# Design review: a helical minibinder against a WxL domain-containing protein

The binder covered a patch of strands and flanking loops on a WxL domain-containing protein from Micrococcales. Tyrosines, leucines and a methionine gave this surface nonpolar footholds among acidic side chains and exposed backbone. The binder, 65 residues long, met it with two helices. All structures and binding outcomes here were computed, and none was measured.

Target sequence: MLVGVGTAAMAAHPDAEDTSAVEIGVEIESAGALTMTVDGTQSTLVEDGSTEEFRQFTGALPEVTVTDTRSDAPEGVYWYVNGQASDFVGDAGQAPIGPEHLGWTPAMVTESSSGAVMEGQEVGTVLDADGEGPGLAGEELFLLALDSQEAHAENGSWTANADLVLRTETDVAPGSYSSVLTLSLFEDSY

Starting binder sequence: MRRRRRFRDLTNDELEEKVERLEQKLERLQDRLERGENPRQVDLIYRQIVYVIDQLYEIYEERRR

Backbone model:
């Protein structure tokens, strides 16, 4: 409601008797973004496939989705997702299990028909019988788009998961252990 | 997901489809490698090429069974 009224509202403009401010807001949405979401915050590894040489625990990484809503993806760039794990820390003072003991096999949920987007390589554990792998102690590739514009043109989003495997020495202390797997999305020039 | 050979339970038709997709990935990777000047991307591409070739070998071994 406009104020500052009385007789002044109908005639030539005198000095205002009073003033009021109207706050005007607008919600402006962004032009788009390249983002990553994960469809869960936990994965539980359960013992499966232990041998006389090691104990083995398996599970699945929750589905990871990279979404590109930009109307104009930049030219000359690519994007990728890396993963890296922390120590598995026990809740009762056990010796930690290092992330070199955790491996994975990334997999696309829906394959890229053009080959523009692909999963990262399988990463073995330090206890693998066919040769020591590095595990997820360092950054390891989870998902790769060779060209951001090509990936976006084929599909606005890409989903992948991974099989997880933890291998430990047979004398590992019992208990409840947890680790944090950190996923990071990057976009860079090629 | 489990500690299984990746391709052992696939039918011949499924294996052929996988080979086609892997060969397509390899072609794209090789093409991008020829044009790549960023050392980080070149390293990623090279490692992916090795991994694709390893998977092709796994399929060829599985088909010999």
């Amino acid at each position: 409601m406009l104020v500052g009224v009385g007789t002044a509202a109908m005639a030539a403009h005198p000095d205002a008797e009073d003033t009021s401010a109207v706050e005007i807001g607008v919600e402006i949405e962004s032009a788009g973004a390249l983002t990553m979401t994960v469809d869960g915050t936990q994965s539980t590894l359960v013992e499966d496939g232990s041998t006389e040489e090691f104990r083995q625990f398996t599970g699945a990484l929750p589905e990871v989705t990279v979404t590109d809503t930009r109307s104009d993806a930049p030219e000359g760039v690519y994007w990728y997702v890396n993963g890296q794990a922390s120590d598995f820390v026990g809740d009762a003072g056990q010796a930690p299990i290092g992330p070199e003991h955790l491996g994975w096999t990334p997999a696309m949920v829906t394959e890229s028909s053009s080959g523009a987007v692909m999963e990262g390589q399988e990463v073995g554990t330090v206890l693998d019988a066919d040769g020591e792998g590095p595990g997820l102690a360092g950054e390891e590739l989870f998902l790769l788009a060779l060209d951001s514009q090509e990936a976006h043109a084929e599909n606005g989003s890409w989903t992948a998961n991974a099989d997880l495997v933890l291998r430990t020495e047979t004398d590992v202390a019992p208990g409840s252990y947890s680790s944090v797997l950190t996923l990071s999305l990057f976009e860079d020039s090629y | 997901m489990r500690r299984r050979r990746r391709f052992r339970d696939l039918t011949n038709d499924e294996l052929e489809e996988k080979v086609e997709r892997l060969e397509q990935k390899l072609e794209r990777l090789q093409d991008r490698l020829e044009r790549g000047e960023n050392p980080r991307q070149v390293d990623l591409i090279y490692r992916q090429i090795v991994y694709v070739i390893d998977q092709l070998y796994e399929i060829y071994e599985e088909r010999r069974r």

A script chose the replacements. Each variant was built on and compared with the working design, the best up to that point.

## 1. R3Y and L29Y

Together, R3Y and L29Y were predicted to impair binding. In the binder's opening loop, Tyr3 reached target Glu122, where Arg3 had lacked a steady partner. On helix 1, Tyr29 lay against target Met118 and Leu146, as leucine had. Binder Gln24 lost its hydrogen bond to the target's Ser113 backbone, but packing grew elsewhere, so the contacts gave no clear explanation.

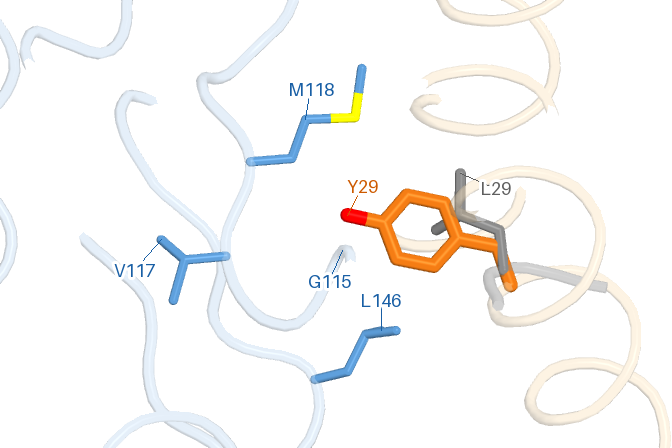
L29Y beside target Met118 and Leu146, with the old side chain gray, the new one orange and target residues blue. Only one of the repeated predictions is pictured each time, with dashes for its possible hydrogen bonds; the description keeps to bonds found in a majority of the models.

## 2. R32F and N38G

R32F with N38G left predicted binding about the same. Phe32, on helix 1, traded arginine's salt bridge to target Asp147 for packing against Tyr78 and Leu146, while retaining Tyr190. Gly38, between the helices, gave up hydrogen bonds to target Asp188 and the Ser189 backbone. Gains and losses may have cancelled, and neither replacement was kept.

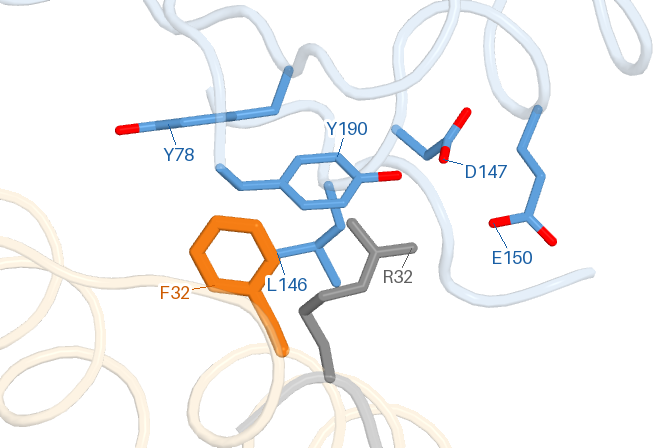
R32F among target Tyr78, Leu146, Asp147 and Tyr190.

## 3. M1Y, R3K, K25Q and L29Q

The variant carrying M1Y, R3K, K25Q and L29Q underperformed in silico. It adopted a different pose, in which helix 1's Gln25 met target Leu146 and Tyr190, whereas lysine had paired with Glu111 and Glu119. Gln29 only grazed the target, and binder positions 1 and 3 remained unengaged. Putting a polar amide in place of Leu29 may have loosened a nonpolar anchor.

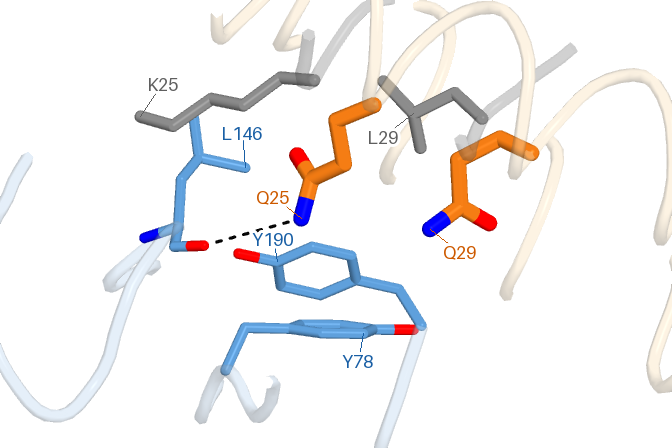
K25Q and L29Q near target Tyr78, Leu146 and Tyr190, with the old binder overlaid on the new pose.

## 4. R3K, R21Q, R28I and Y51E

With R3K, R21Q, R28I and Y51E, the design was far less likely to bind, by the model. No reliable pose emerged. On helix 1, Arg28 had bonded to the target's Ser114 backbone and paired with Glu150, which isoleucine's side chain cannot do. On helix 2, Y51E put an acid where tyrosine had touched target Glu122. Either could have contributed.

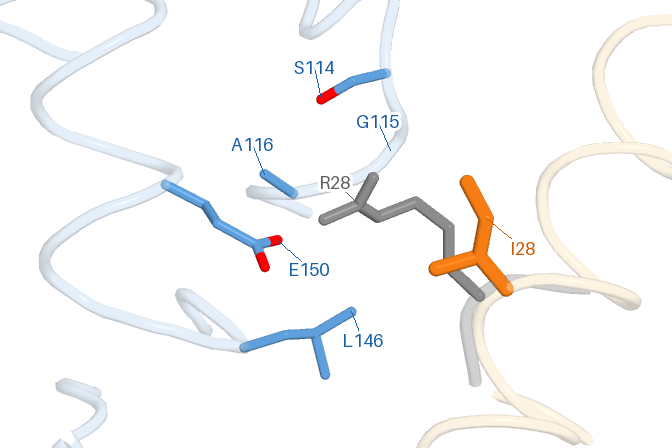
R28I with target Ser114, Gly115, Ala116 and Glu150.

## 5. N38G and Q48E

N38G and Q48E were predicted to diminish binding sharply. The binder could not be placed with confidence. Its Gln48, on helix 2, had rested against target Met118 and Leu141 and bonded to the backbone of Glu119 and Gln121. Altering that site while removing binder Asn38's hydrogen bonds may have disturbed too much at once.

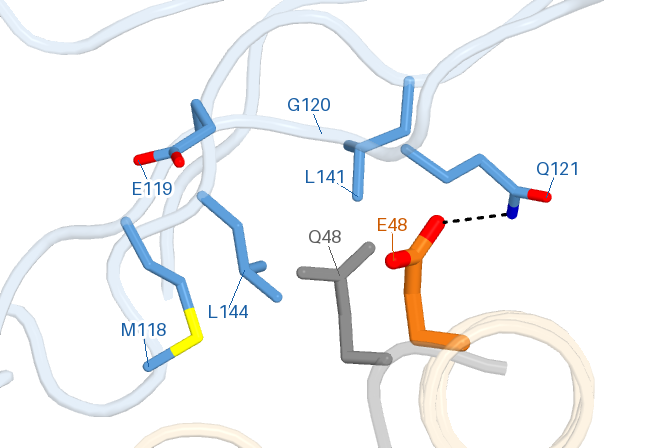
Q48E with target Met118, Glu119, Gln121 and Leu141.

## 6. R28N and R40A

After R28N and R40A, the modelled interface deteriorated severely, leaving no dependable pose. Binder Arg28 and Arg40, one on each helix, had formed salt bridges to target Glu150 and Asp188, respectively. Short, neutral side chains probably lacked the reach and charge to substitute, though their separate effects were unresolved.

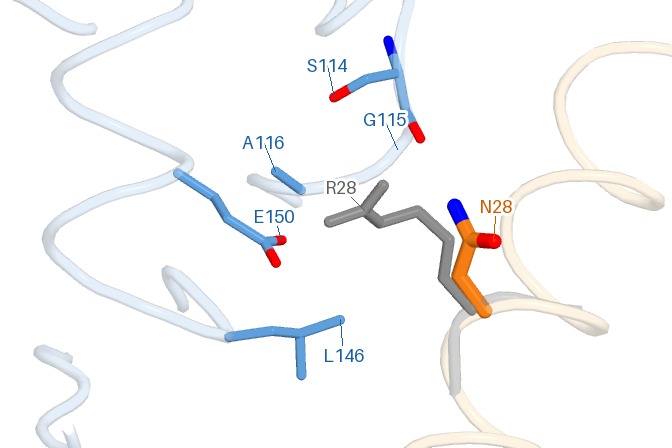
R28N near target Ser114 and Glu150, with the variant overlaid on the earlier pose.

## 7. Q24H and L44F

Q24H plus L44F underperformed by a wide margin in silico, and the binder's placement was uncertain. On helix 2, Leu44 had fitted against target Tyr80 and Leu141, while binder Gln24 had bonded to the target's Ser113 backbone. A bulky ring at position 44 may have crowded the interface, but the histidine could not be excluded as a cause.

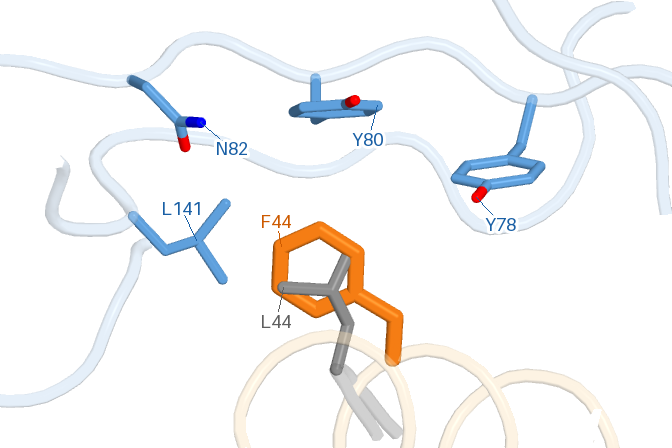
L44F with target Tyr78, Tyr80, Asn82 and Leu141.

## 8. Q24S and K25N

Q24S and K25N made binding less likely, by the model. Ser24 had no lasting contact. Asn25 still touched target Met118 but lost lysine's salt bridges to Glu111 and Glu119. Binder Arg21 picked up the Glu111 pairing, which apparently did not offset shortening both side chains.

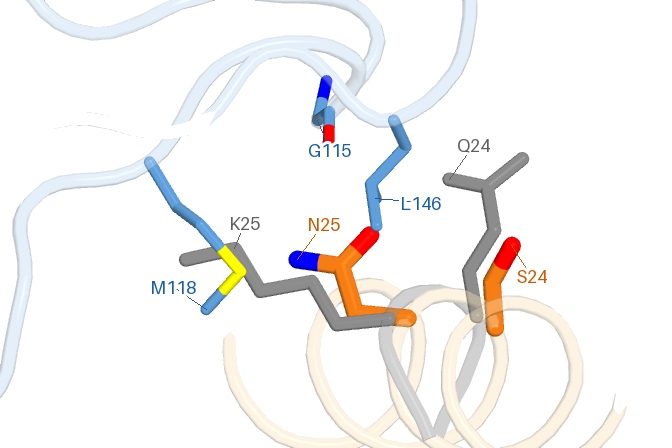
K25N and Q24S near target Gly115, Met118 and Leu146, with the old binder overlaid on the new pose.

## 9. R21H, L29I, R32E and L44D

The combination of R21H, L29I, R32E and L44D was predicted to impair binding. In a changed pose, His21 and Glu32 disengaged, Ile29 moved to target Tyr190, and Asp44 merely brushed target Glu139 and Leu141. Acids were plausibly poor substitutes for an arginine paired with target Asp147 and a leucine seated on nonpolar surface.

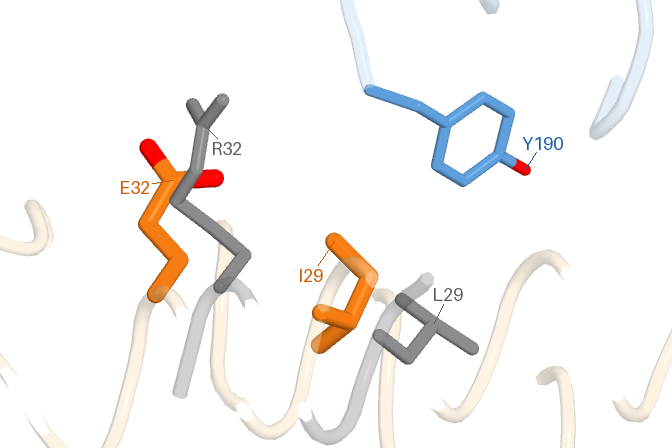
R32E and L29I near target Tyr190, with the old binder overlaid on the new pose.

## 10. R21K, K25Q, L29Y and Q41L

With R21K, K25Q, L29Y and Q41L, the modelled interface improved, and this variant became the working design. Leu41, on helix 2, lost glutamine's bond to the target's Leu146 backbone but offered Tyr78 and Tyr190 a nonpolar partner. Gln25 exchanged salt bridges for a bond to the target's Gly115 backbone, Tyr29 preserved leucine's contacts, and Lys21 scarcely reached target Glu111. K25Q and L29Y had appeared in poorer variants, which suggested a role for Leu41 without isolating it.

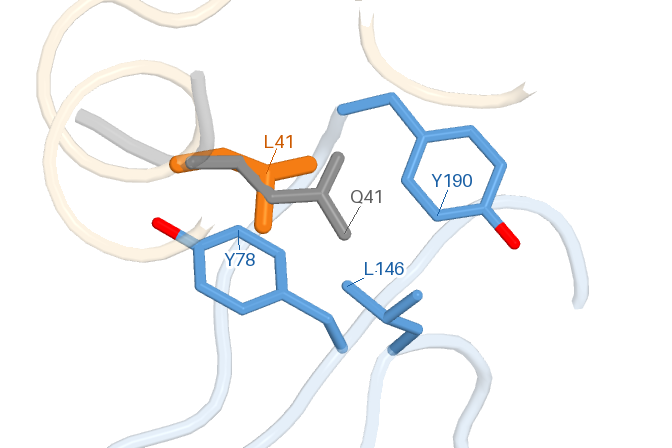
Q41L beside target Tyr78, Leu146 and Tyr190.

## 11. R32F and G36K

R32F and G36K made little difference to predicted binding and were set aside. Phe32 added packing with target Tyr78, and Lys36, at a previously unengaged loop position, paired with target Asp188. However, the pose shifted, and hydrogen bonds from binder positions 25 and 32 to the target backbone disappeared, perhaps offsetting those gains.

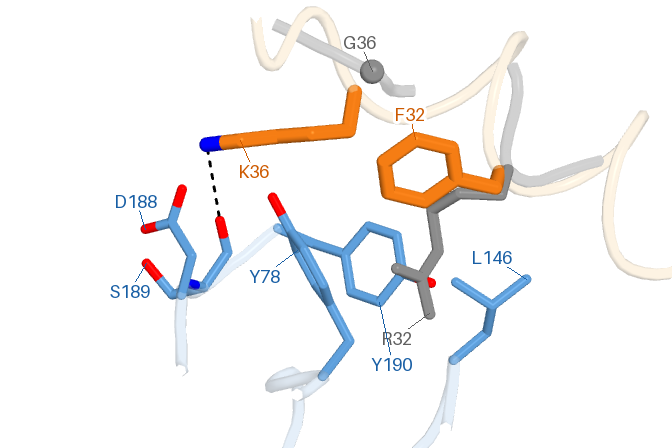
R32F and G36K near target Tyr78, Asp188 and Tyr190, with the old binder overlaid on the new pose.

## 12. R32F and V52I

R32F and V52I were predicted to boost binding, and both were carried forward. Phe32 again nestled against target Tyr78, Leu146 and Tyr190. On helix 2, Ile52 touched target Gln121, whereas valine had touched Met118. The pose shifted, with binder Lys21 pairing with target Glu119 and binder Gln25 bonding to target Gln121. Since earlier R32F combinations had been neutral, Ile52 or its pairing with Phe32 probably mattered.

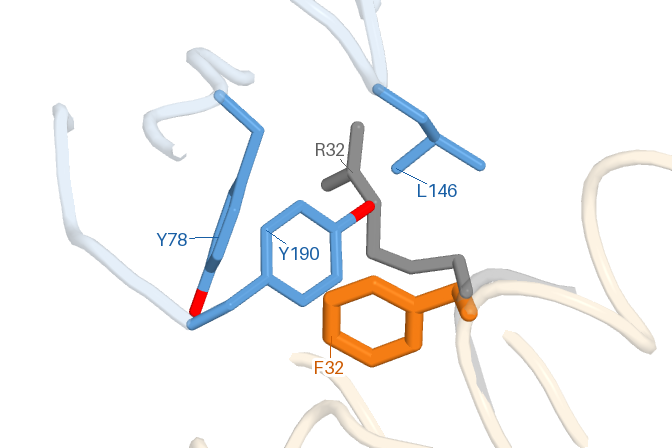
R32F near target Tyr78, Leu146 and Tyr190, with the old binder overlaid on the new pose.

## 13. R28F, R40K, R47L and Q48L

Introducing R28F, R40K, R47L and Q48L made binding far less likely, by the model, and yielded no trustworthy pose. Binder Arg28, Arg40 and Arg47 had paired with target Glu150, Glu139 and Glu140, respectively, and Gln48 had bonded to the target's Gln121 backbone. Lysine conserved charge, but the nonpolar replacements probably dismantled much of this polar network.

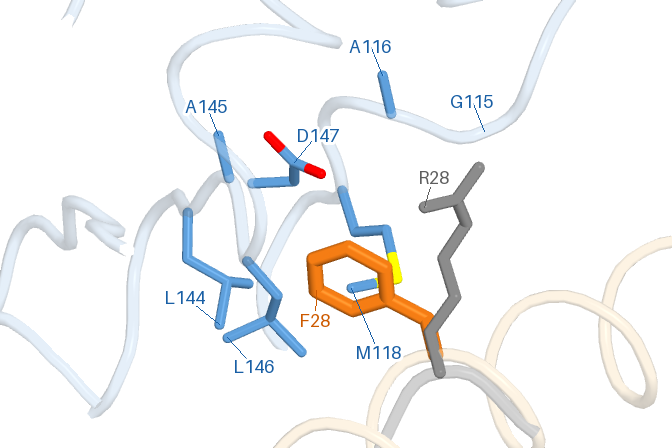
R28F near target Gly115, Met118 and Leu146, with the variant overlaid on the earlier pose.

## 14. D9H and Q48E

D9H with Q48E outperformed the working design in silico and replaced it. Loop position 9 had no stable target contact before or after, and Glu48 retained glutamine's contacts with target Gly120, Gln121 and Leu141. Elsewhere, binder Arg6 regained its salt bridge to target Glu122 and binder Leu41 reached target Leu141, while some other contacts lapsed. The replaced residues' own contacts did not explain the result. The contrast with variant 5 suggested that Glu48's effect depended on the surrounding sequence.

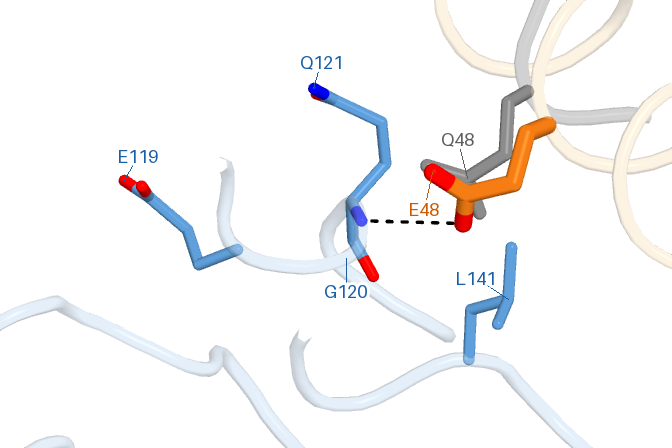
Q48E beside target Glu119, Gly120, Gln121 and Leu141.

## 15. R6K and Q24T

Under R6K and Q24T, the modelled interface held level, and the working design stood. Lys6 preserved the opening loop's salt bridge to target Glu122, suggesting that either positive side chain served. Thr24, like glutamine before it, only skimmed target Ser114 and Gly115.

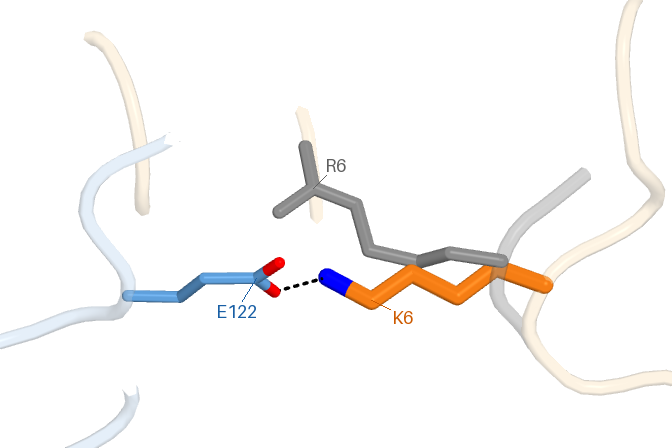
R6K beside target Glu122.

## 16. R4E and R40L

R4E and R40L roughly matched the working design in silico and were not adopted. Glu4, in the opening loop, lost arginine's contacts with target Glu122 and Asp130. Leu40 surrendered a salt bridge to target Glu139 and packing against Tyr80 and Phe186. These contacts were apparently dispensable here, or offset by gains such as binder Tyr51's hydrogen bond to target Glu122.

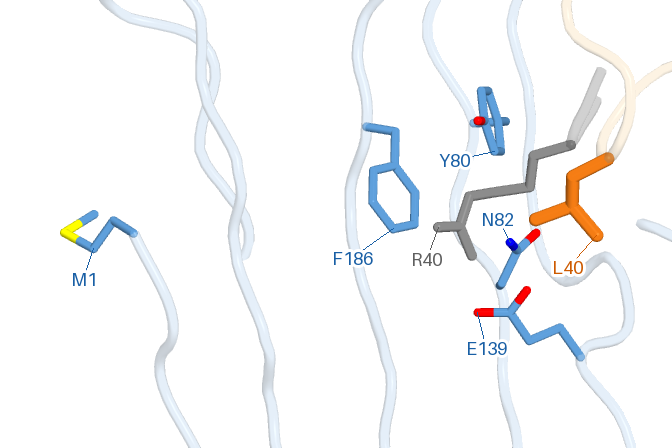
R40L with target Tyr80, Asn82, Glu139 and Phe186.

## The final design and the target's preferences

Variant 14 was the overall best, carrying D9H, R21K, K25Q, L29Y, R32F, Q41L, Q48E and V52I. It was far more likely to bind than the starting design, by the model, and its interface was predicted with confidence.

Final binder sequence: MRRRRRFRHLTNDELEEKVEKLEQQLERYQDFLERGENPRLVDLIYREIVYIIDQLYEIYEERRR

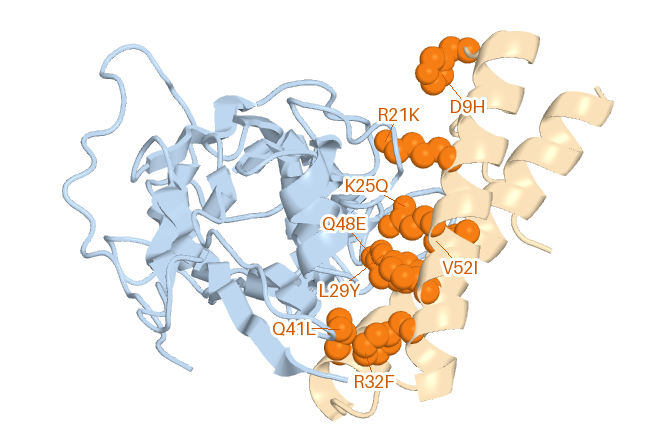
The final complex, with the target pale blue, the binder pale orange and side chains differing from the start as orange spheres.

The predictions favored nonpolar packing from binder Tyr29, Phe32, Leu41 and Leu44 over target Tyr78, Tyr80, Leu141, Leu144, Leu146 and Tyr190. Around that core, they favored positive side chains facing acids: binder Arg28 at target Glu150, Lys21 at target Glu111 and Glu119, and Arg47 at target Glu140. Binder Gln25, Asn38, Glu48 and Tyr51 supplied hydrogen bonds, and Ile52 packed against target Gln121. Binder positions 4, 6, 24 and 40 tolerated the replacements tried in the final background.

Because replacements always came in groups, the cautions remained inferences. The predictions most consistently disfavored variants lacking binder Arg28, all of which lost a reliable pose. They also went against combinations that put glutamine at binder position 29, an acid at 32, 44 or 51, phenylalanine at 44 or leucine at 48, or that shortened both 24 and 25.